Engineer: The target is an MmcQ/YjbR family DNA-binding protein from Alteromonadaceae: MNFEHFIQPFITSEELALSTMMGTSCLRFKGEFVSMYFAKEESLIVKLSPNRVNELIENGEGYEFNYTKKRFKEWVLIPLDFEESFGGYVDEAIDYAKLKVD

The starting design is a 76-residue minibinder: SLELERQAAQLAADGAEMVNDLIATEEVTEQEVREVFDEKMQELIAKAESPEEKRAIRKHFKERLPKLLANWRANQ

Co-folded model of the target and the binder:
């Protein structure tokens, strides 16, 4: 999965930028983290409200993101199996980032 | 070098950003905040290619920590 190629159509204003998170390519809105591809888990990470993250997990479309045995409630792993849905989730994550920066 | 310092500062800022996302949605103690942040630093140090890069990472994580803990305190 080539994240930089995939994400380019979503960069439609000066507020959206291809950036990095821990040395990995990511999308940011006004500096707020939106999305990245997490190769270790072969999944897209999107940052969404905790309720939306839980919905995706309950529907079988997403998985918890855990680091150091702590769950990140705003982060969800969308497996590559749902690649056709990645664009929609990126759009949702951009909207969430807009709320966070306001 | 200036480039190594800028990269290390960005890595520390990114690490703090991840921990802040945890702080925002989870009850964590100060010690847990320190442990998660330190674990991220150690991962980056393990991947670093030179002693100079390792020193820059340690320096910038140390410099970032007070701001991270101030944010944690504000969320109590």
């Amino acid at each position: 999965m080539n994240f930089e190629h995939f994400i380019q159509p979503f960069i439609t204003s000066e507020e959206l930028a291809l950036s990095t998170m821990m040395g990995t390519s990511c999308l940011r809105f006004k500096g707020e983290f939106v999305s990245m591809y997490f190769a270790k888990e072969e999944s897209l990470i999107v940052k969404l409200s905790p309720n939306r993250v839980n919905e995706l997990i309950e529907n079988g479309e997403g998985y918890e993101f855990n680091y150091t045995k702590k769950r990140f409630k705003e982060w969800v792993l969308i497996p590559l199996d749902f690649e056709e849905s990645f664009g929609g989730y990126v759009d949702e994550a951009i909207d969430y980032a807009k709320l966070k920066v306001d | 070098s200036l480039e190594l310092e800028r990269q290390a500062a960005q890595l520390a800022a990114d690490g703090a950003e991840m921990v802040n996302d945890l702080i925002a949605t989870e009850e964590v103690t100060e010690q847990e905040v320190r442990e998660v942040f330190d674990e991220k630093m150690q991962e980056l140090i393990a991947k670093a290619e030179s002693p100079e890069e390792k020193r820059a990472i340690r320096k910038h994580f140390k410099e970032r920590l007070p701001k991270l803990l101030a944010n944690w305190r504000a969320n109590q």

How does it sit?

Analyst: All structures and binding changes here are computed predictions, not measurements. On the binder's first helix, Leu11, Met18 and Leu22 cover a patch including target Met21, Met22 and Phe72. Binder Asp14 and Glu17 pair with target Arg28, and binder Asp21 with target Lys47. The following loop reaches target Lys73, and the second helix runs past target Lys70, Tyr67 and Met22.

Engineer: Binder Leu22 rests against target Lys70 and Phe72. How should Leu22 to Lys rank against the start?

Analyst: Far below it in predicted binding, with no reliable pose. Lysine probably disrupts a nonpolar contact while bringing positive charge beside target Lys70.

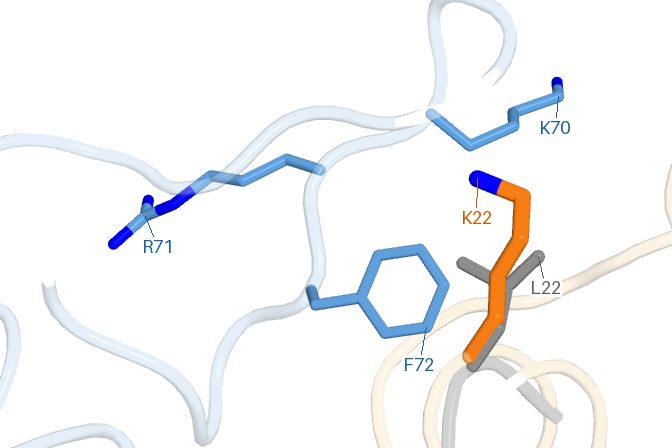
Leu22 to Lys, overlaid on the earlier pose, with the old side chain gray, the new one orange, and target Lys70, Arg71 and Phe72 blue. Each close-up shows one of several predicted models, with close polar atoms joined by dashes; the discussion ignores those that don't recur across predictions.

Engineer: Does Leu22 to His, at the same site, leave affinity intact?

Analyst: No, predicted affinity drops sharply, and the binder's placement becomes uncertain. A polar ring seems a poor substitute for leucine against target Phe72.

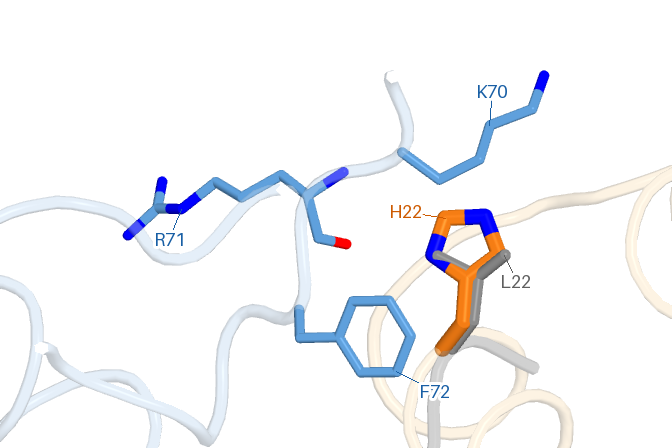
Leu22 to His beside target Lys70, Arg71 and Phe72.

Engineer: Briefly, what does Leu22 to Ile do to binding?

Analyst: It greatly impairs predicted binding, again without a dependable pose. Isoleucine is hydrophobic too but branches nearer the backbone, so leucine's shape probably matters. Leu22 stays.

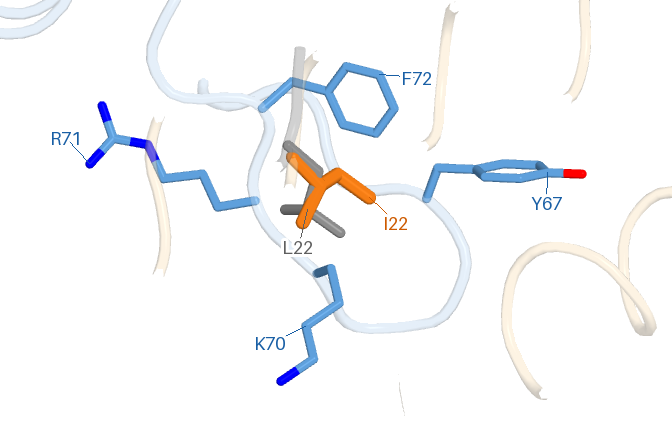
Leu22 to Ile near target Tyr67, Lys70, Arg71 and Phe72.

Engineer: Glu26, in the binder's loop, forms a salt bridge with target Lys73. Is Glu26 to Gln favorable?

Analyst: Yes, predicted binding improves, making this the best design so far. Glutamine hydrogen-bonds to the backbone of target Arg71. Its amide can donate a hydrogen bond, unlike glutamate, which may outweigh losing the salt bridge. Target Tyr67 also loses its packing with binder Val36 and its hydrogen bond to binder Lys40's backbone.

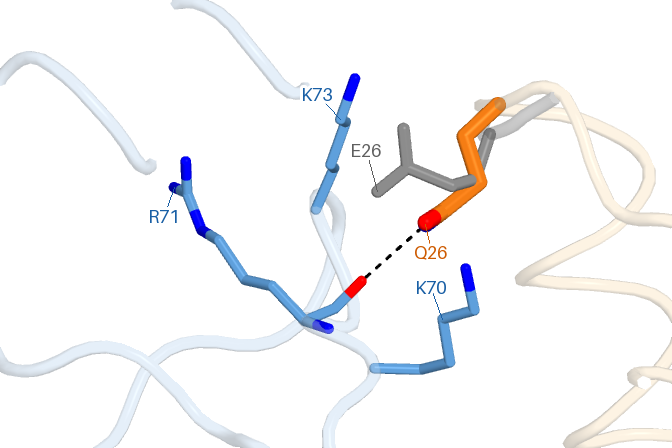
Glu26 to Gln with target Lys70, Arg71 and Lys73.

Engineer: Binder Asp21 pairs with target Lys47 and hydrogen-bonds to target Trp75, close to target Glu74. What is the verdict on Asp21 to Glu?

Analyst: Unfavorable; modelled binding falls steeply. The salt bridge survives, but the hydrogen bond goes, and glutamate presses against target Phe72 and the like-charged Glu74. The extra methylene apparently misplaces the carboxylate.

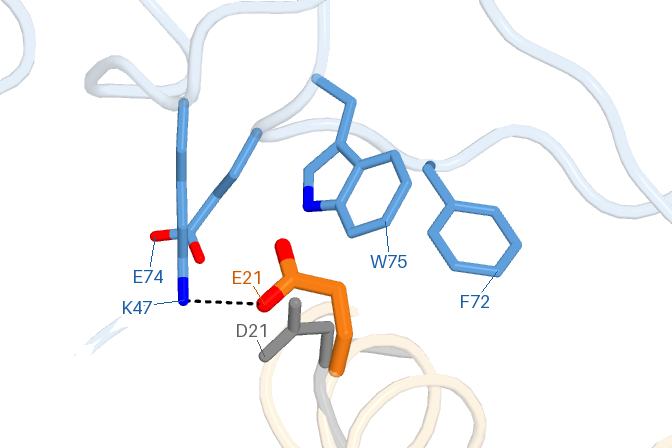
Asp21 to Glu among target Lys47, Phe72, Glu74 and Trp75.

Engineer: Glu39, on the binder's second helix, now lies against target Tyr67 and Thr68. Should Glu39 to Lys enhance or reduce affinity?

Analyst: It is expected to reduce it greatly, and no clear pose emerges. Repulsion from that lysine-rich target loop could contribute, though the old packing alone doesn't explain the loss.

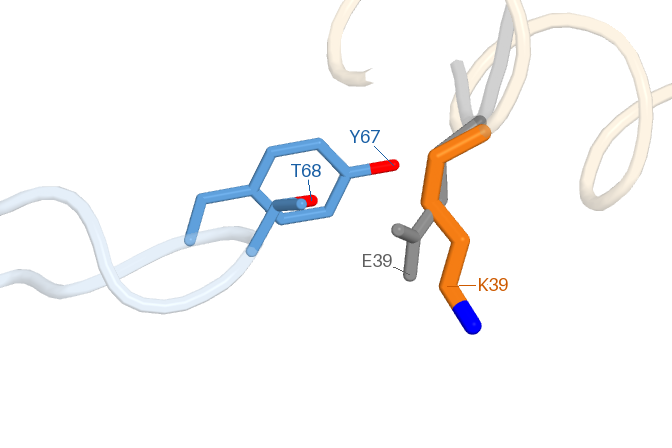
Glu39 to Lys beside target Tyr67 and Thr68.

Engineer: Binder Asp14 touches target Met21 and Met22, bonds to the latter's backbone and pairs with target Arg28. Where does Asp14 to Glu rank?

Analyst: Below the best design so far in predicted binding. Glutamate keeps the methionine contacts and, along with binder Gln10, gains a hydrogen bond to target Thr20. Losing the salt bridge probably costs more. Packing shifts too, with binder Met18 leaving target Met21 and reaching target Tyr67.

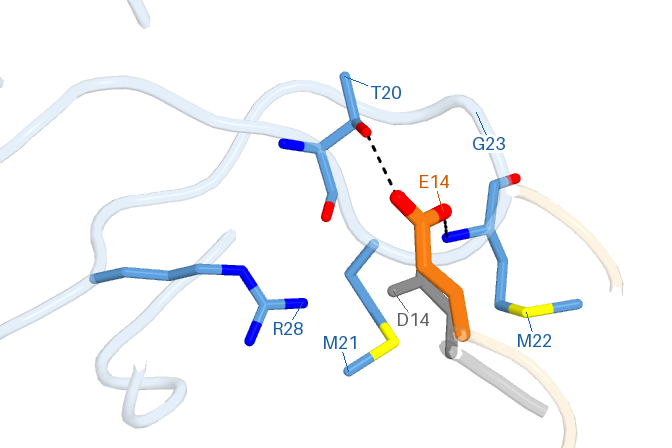
Asp14 to Glu with target Thr20, Met21, Met22 and Arg28.

Engineer: Ala56, on the binder's third helix, has no consistent target contact. Does Ala56 to Leu leave affinity unchanged?

Analyst: No, predicted affinity actually increases, and the substitution is kept. Leucine makes no consistent contact either, so the interface doesn't explain the gain.

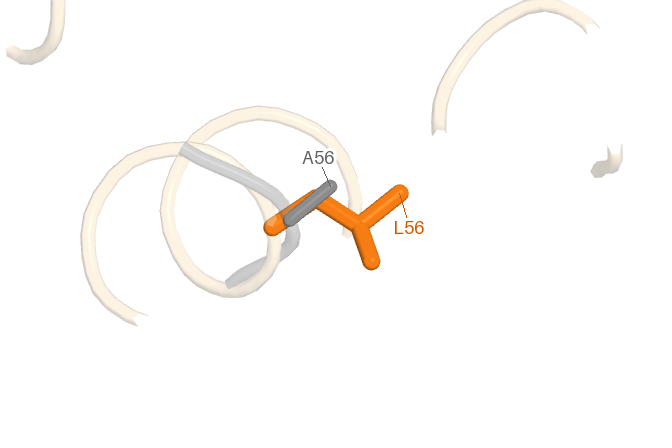
Ala56 to Leu, with no target residue close enough to draw.

Engineer: Binder Gln26 bonds to target Arg71's backbone and now touches target Lys73. What does Gln26 to Met do?

Analyst: It severely impairs predicted binding and leaves the pose unresolved. Glutamate and glutamine each make a polar contact here, so methionine probably removes an anchor for the loop.

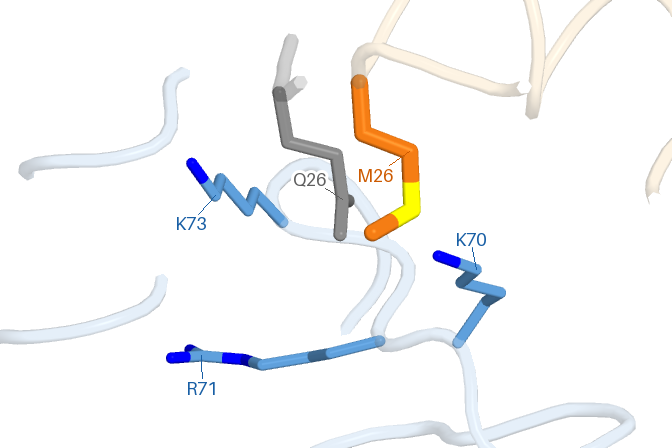
Gln26 to Met near target Lys70, Arg71 and Lys73.

Engineer: Leu44, on the binder's second helix, leans on target Met22. Is Leu44 to Gln a favorable change?

Analyst: Yes, it is predicted to be favorable and carries forward. Glutamine still meets target Met22, while binder Val36 loses contact with target Thr68. An amide may suit the target's loop backbone, but these contacts give no clear reason.

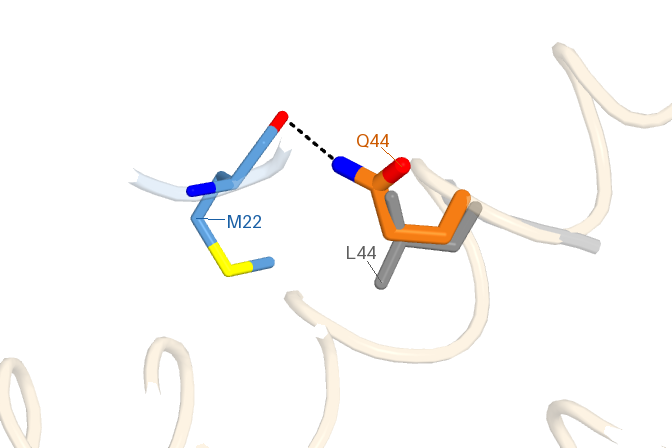
Leu44 to Gln beside target Met22.

Engineer: Binder Glu39 now touches just target Thr68. What verdict does Glu39 to Ile get?

Analyst: Strongly unfavorable; computed binding goes down, with no trustworthy pose. Since lysine and isoleucine both fare badly, the acidic group itself may matter beside this positive loop.

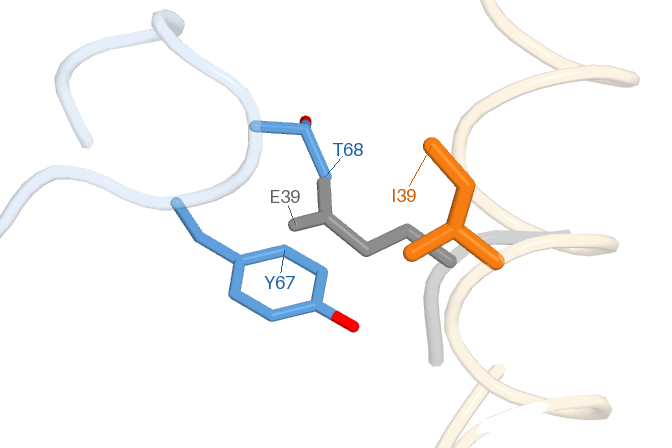
Glu39 to Ile near target Tyr67 and Thr68.

Engineer: Binder Met18 nestles among target Met21, Phe65, Phe72 and Trp75. Is Met18 to Glu expected to enhance or reduce affinity?

Analyst: It is expected to reduce it heavily. The binder finds no settled position, plausibly because burying a charge among nonpolar groups is costly.

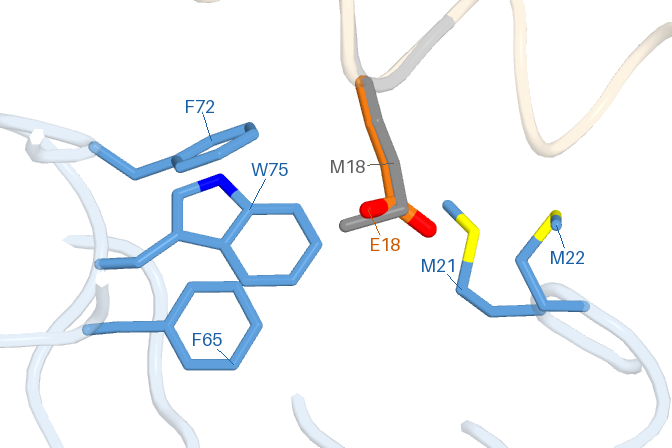
Met18 to Glu, overlaid on the earlier pose, among target Met21, Phe65, Phe72 and Trp75.

Engineer: Binder Glu17 touches target Met21 and pairs with target Arg28. How does Glu17 to Lys rank?

Analyst: Far below the best design so far in predicted binding, with an uncertain pose. Reversing the charge likely turns attraction to that arginine into repulsion.

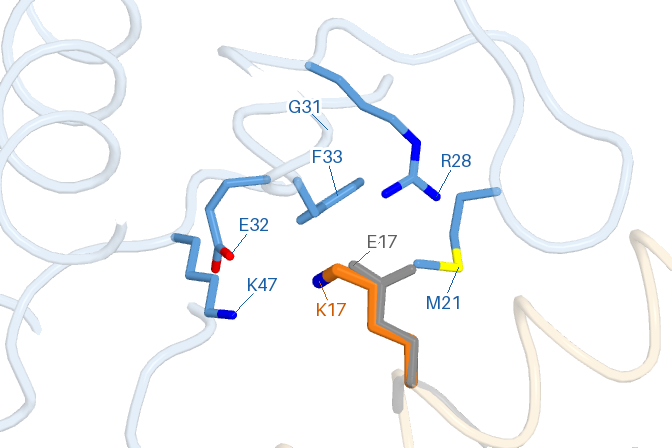
Glu17 to Lys, overlaid on the earlier pose, near target Met21, Arg28 and Lys47.

Engineer: Lys59, on the binder's third helix, makes no lasting target contact. Does Lys59 to Gln leave affinity intact?

Analyst: Yes, predicted affinity is about the same. Glutamine also stays off the target, which probably explains the indifference. Lys59 is retained.

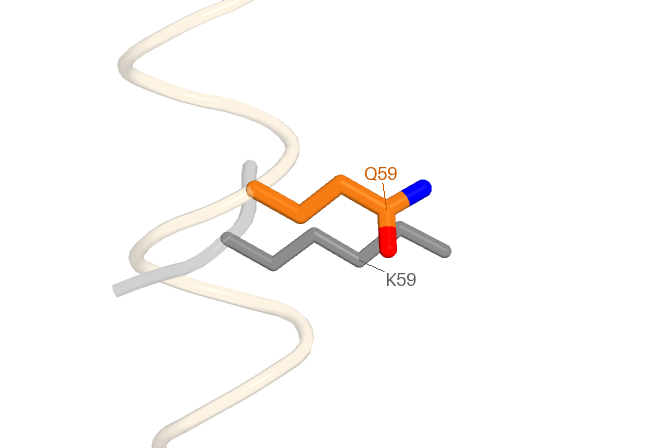
Lys59 to Gln, with no target residue near enough to show.

Engineer: Binder Leu11 sits against target Met22. Briefly, Leu11 to Ala and binding?

Analyst: Predicted binding is badly impaired. Alanine only grazes that methionine, suggesting leucine's bulk is needed. The binder's own Lys47 gains a hydrogen bond to target Met22's backbone, but binder Met18 loses target Phe65, and binder Asp21 its bond to target Trp75.

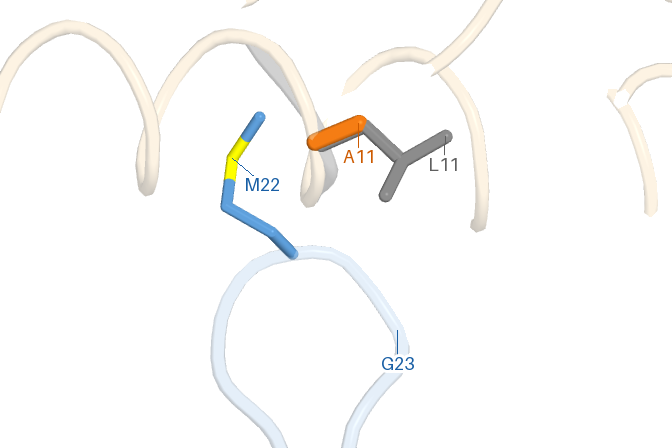
Leu11 to Ala beside target Met22 and Gly23.

Engineer: Is Met18 to Val favorable, where the binder meets target Met21 and the aromatic cluster?

Analyst: No, it is predicted to be very unfavorable, and no convincing pose forms. Valine is nonpolar but short and a poorer helix former. Taken with glutamate's result, this suggests the site needs both reach and hydrophobicity.

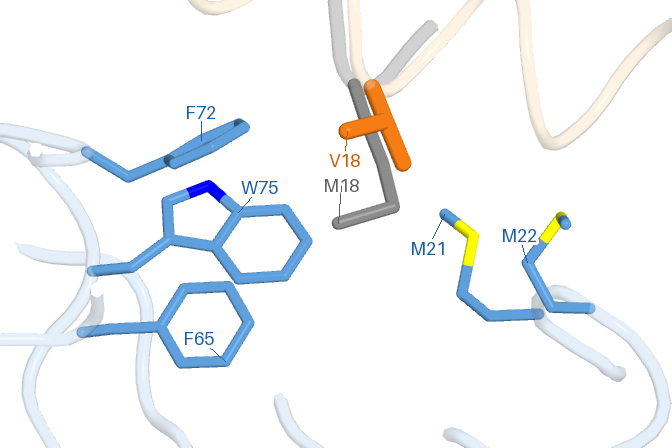
Met18 to Val among target Met21, Phe65, Phe72 and Trp75.

Engineer: Binder Asp14 still links target Arg28 and the target Met22 backbone. What is the verdict on Asp14 to Leu?

Analyst: Unfavorable; predicted binding goes down. The binder docks differently, with leucine against target Met21, Phe38, Ile45 and Phe65. As with glutamate, the salt bridge disappears, suggesting that aspartate helps position the helix.

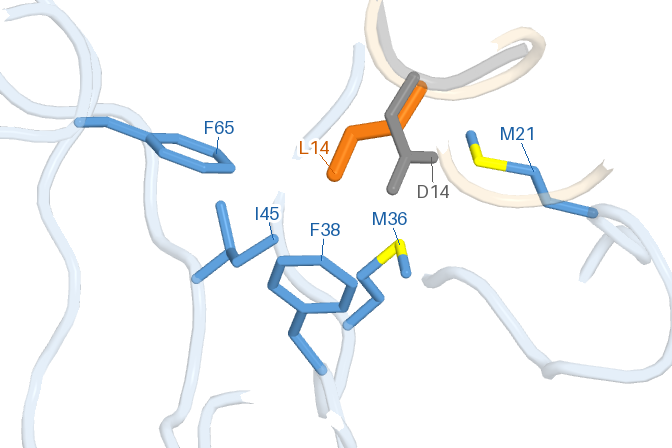
Asp14 to Leu, with the earlier binder overlaid on the variant's pose, near target Met21, Phe38, Ile45 and Phe65.

Engineer: Asn75, on the binder's third helix, has no persistent target contact. Should Asn75 to Arg enhance or reduce affinity?

Analyst: It is expected to do neither appreciably. Arginine also finds no regular partner, presumably being too distant, and Asn75 stays.

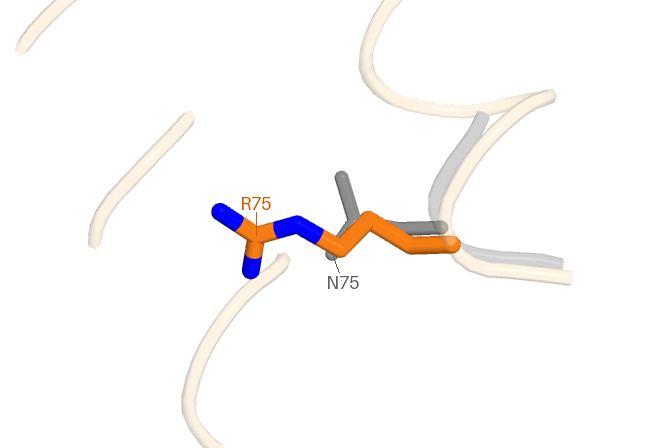
Asn75 to Arg, with no target residue within drawing range.

Engineer: Lys40, on the binder's second helix, lies against target Met22 and Tyr67. How does Lys40 to Leu rank?

Analyst: Above the best design so far in predicted binding, so it is kept. Leucine touches only target Met22, perhaps giving it a better nonpolar partner. Binder Val36 regains target Thr68, while binder Met18 and Glu43 stop packing against target Phe65 and Tyr67, respectively.

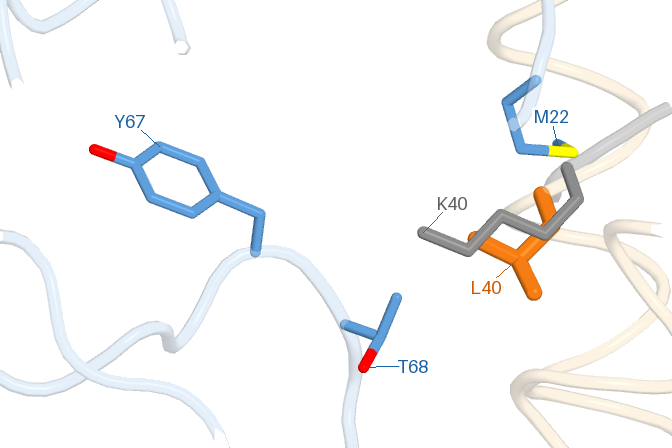
Lys40 to Leu with target Met22, Tyr67 and Thr68.

Engineer: Which design is best overall?

Analyst: The one combining Glu26 to Gln, Ala56 to Leu, Leu44 to Gln and Lys40 to Leu: SLELERQAAQLAADGAEMVNDLIATQEVTEQEVREVFDELMQEQIAKAESPEEKRLIRKHFKERLPKLLANWRANQ

Its predicted binding is far better than the start's, and its interface is modelled with confidence.

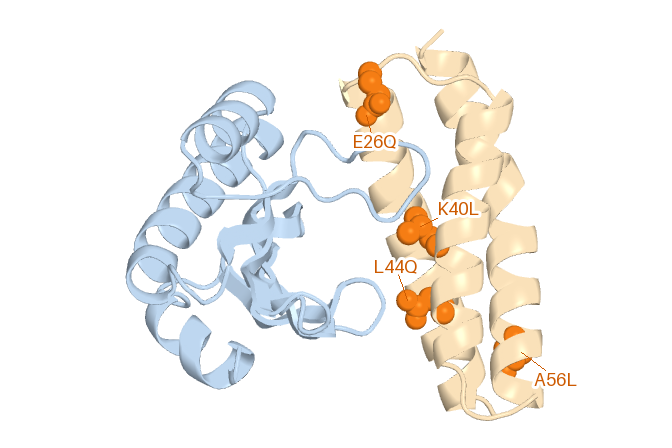
The final complex, with the target pale blue, the binder pale orange and the side chains that differ from the start as orange spheres.

Engineer: What does this target want from a binder?

Analyst: The predictions favor a first helix with closely fitted nonpolar side chains: Leu11 on target Met22, Met18 among target Met21, Phe72 and Trp75, and Leu22 against target Lys70 and Phe72. Acids flank them, with binder Asp14 and Glu17 facing target Arg28, and binder Asp21 facing target Lys47.

Beyond that helix, they favor binder Leu40 on target Met22 and polar groups that reach the target's loop backbones. In the final model, binder Gln26, Glu39 and Gln44 hydrogen-bond to the backbones of target Arg71, Lys69 and Met22, respectively. Binder Leu56 is favored without a steady contact.

On the binder, the predictions argue against shrinking Leu11 or Met18, charging Met18 or Leu22, reshaping Leu22, lengthening Asp14 or Asp21, reversing the charge of Glu17 or Glu39, and putting nonpolar side chains at positions 14, 26 or 39.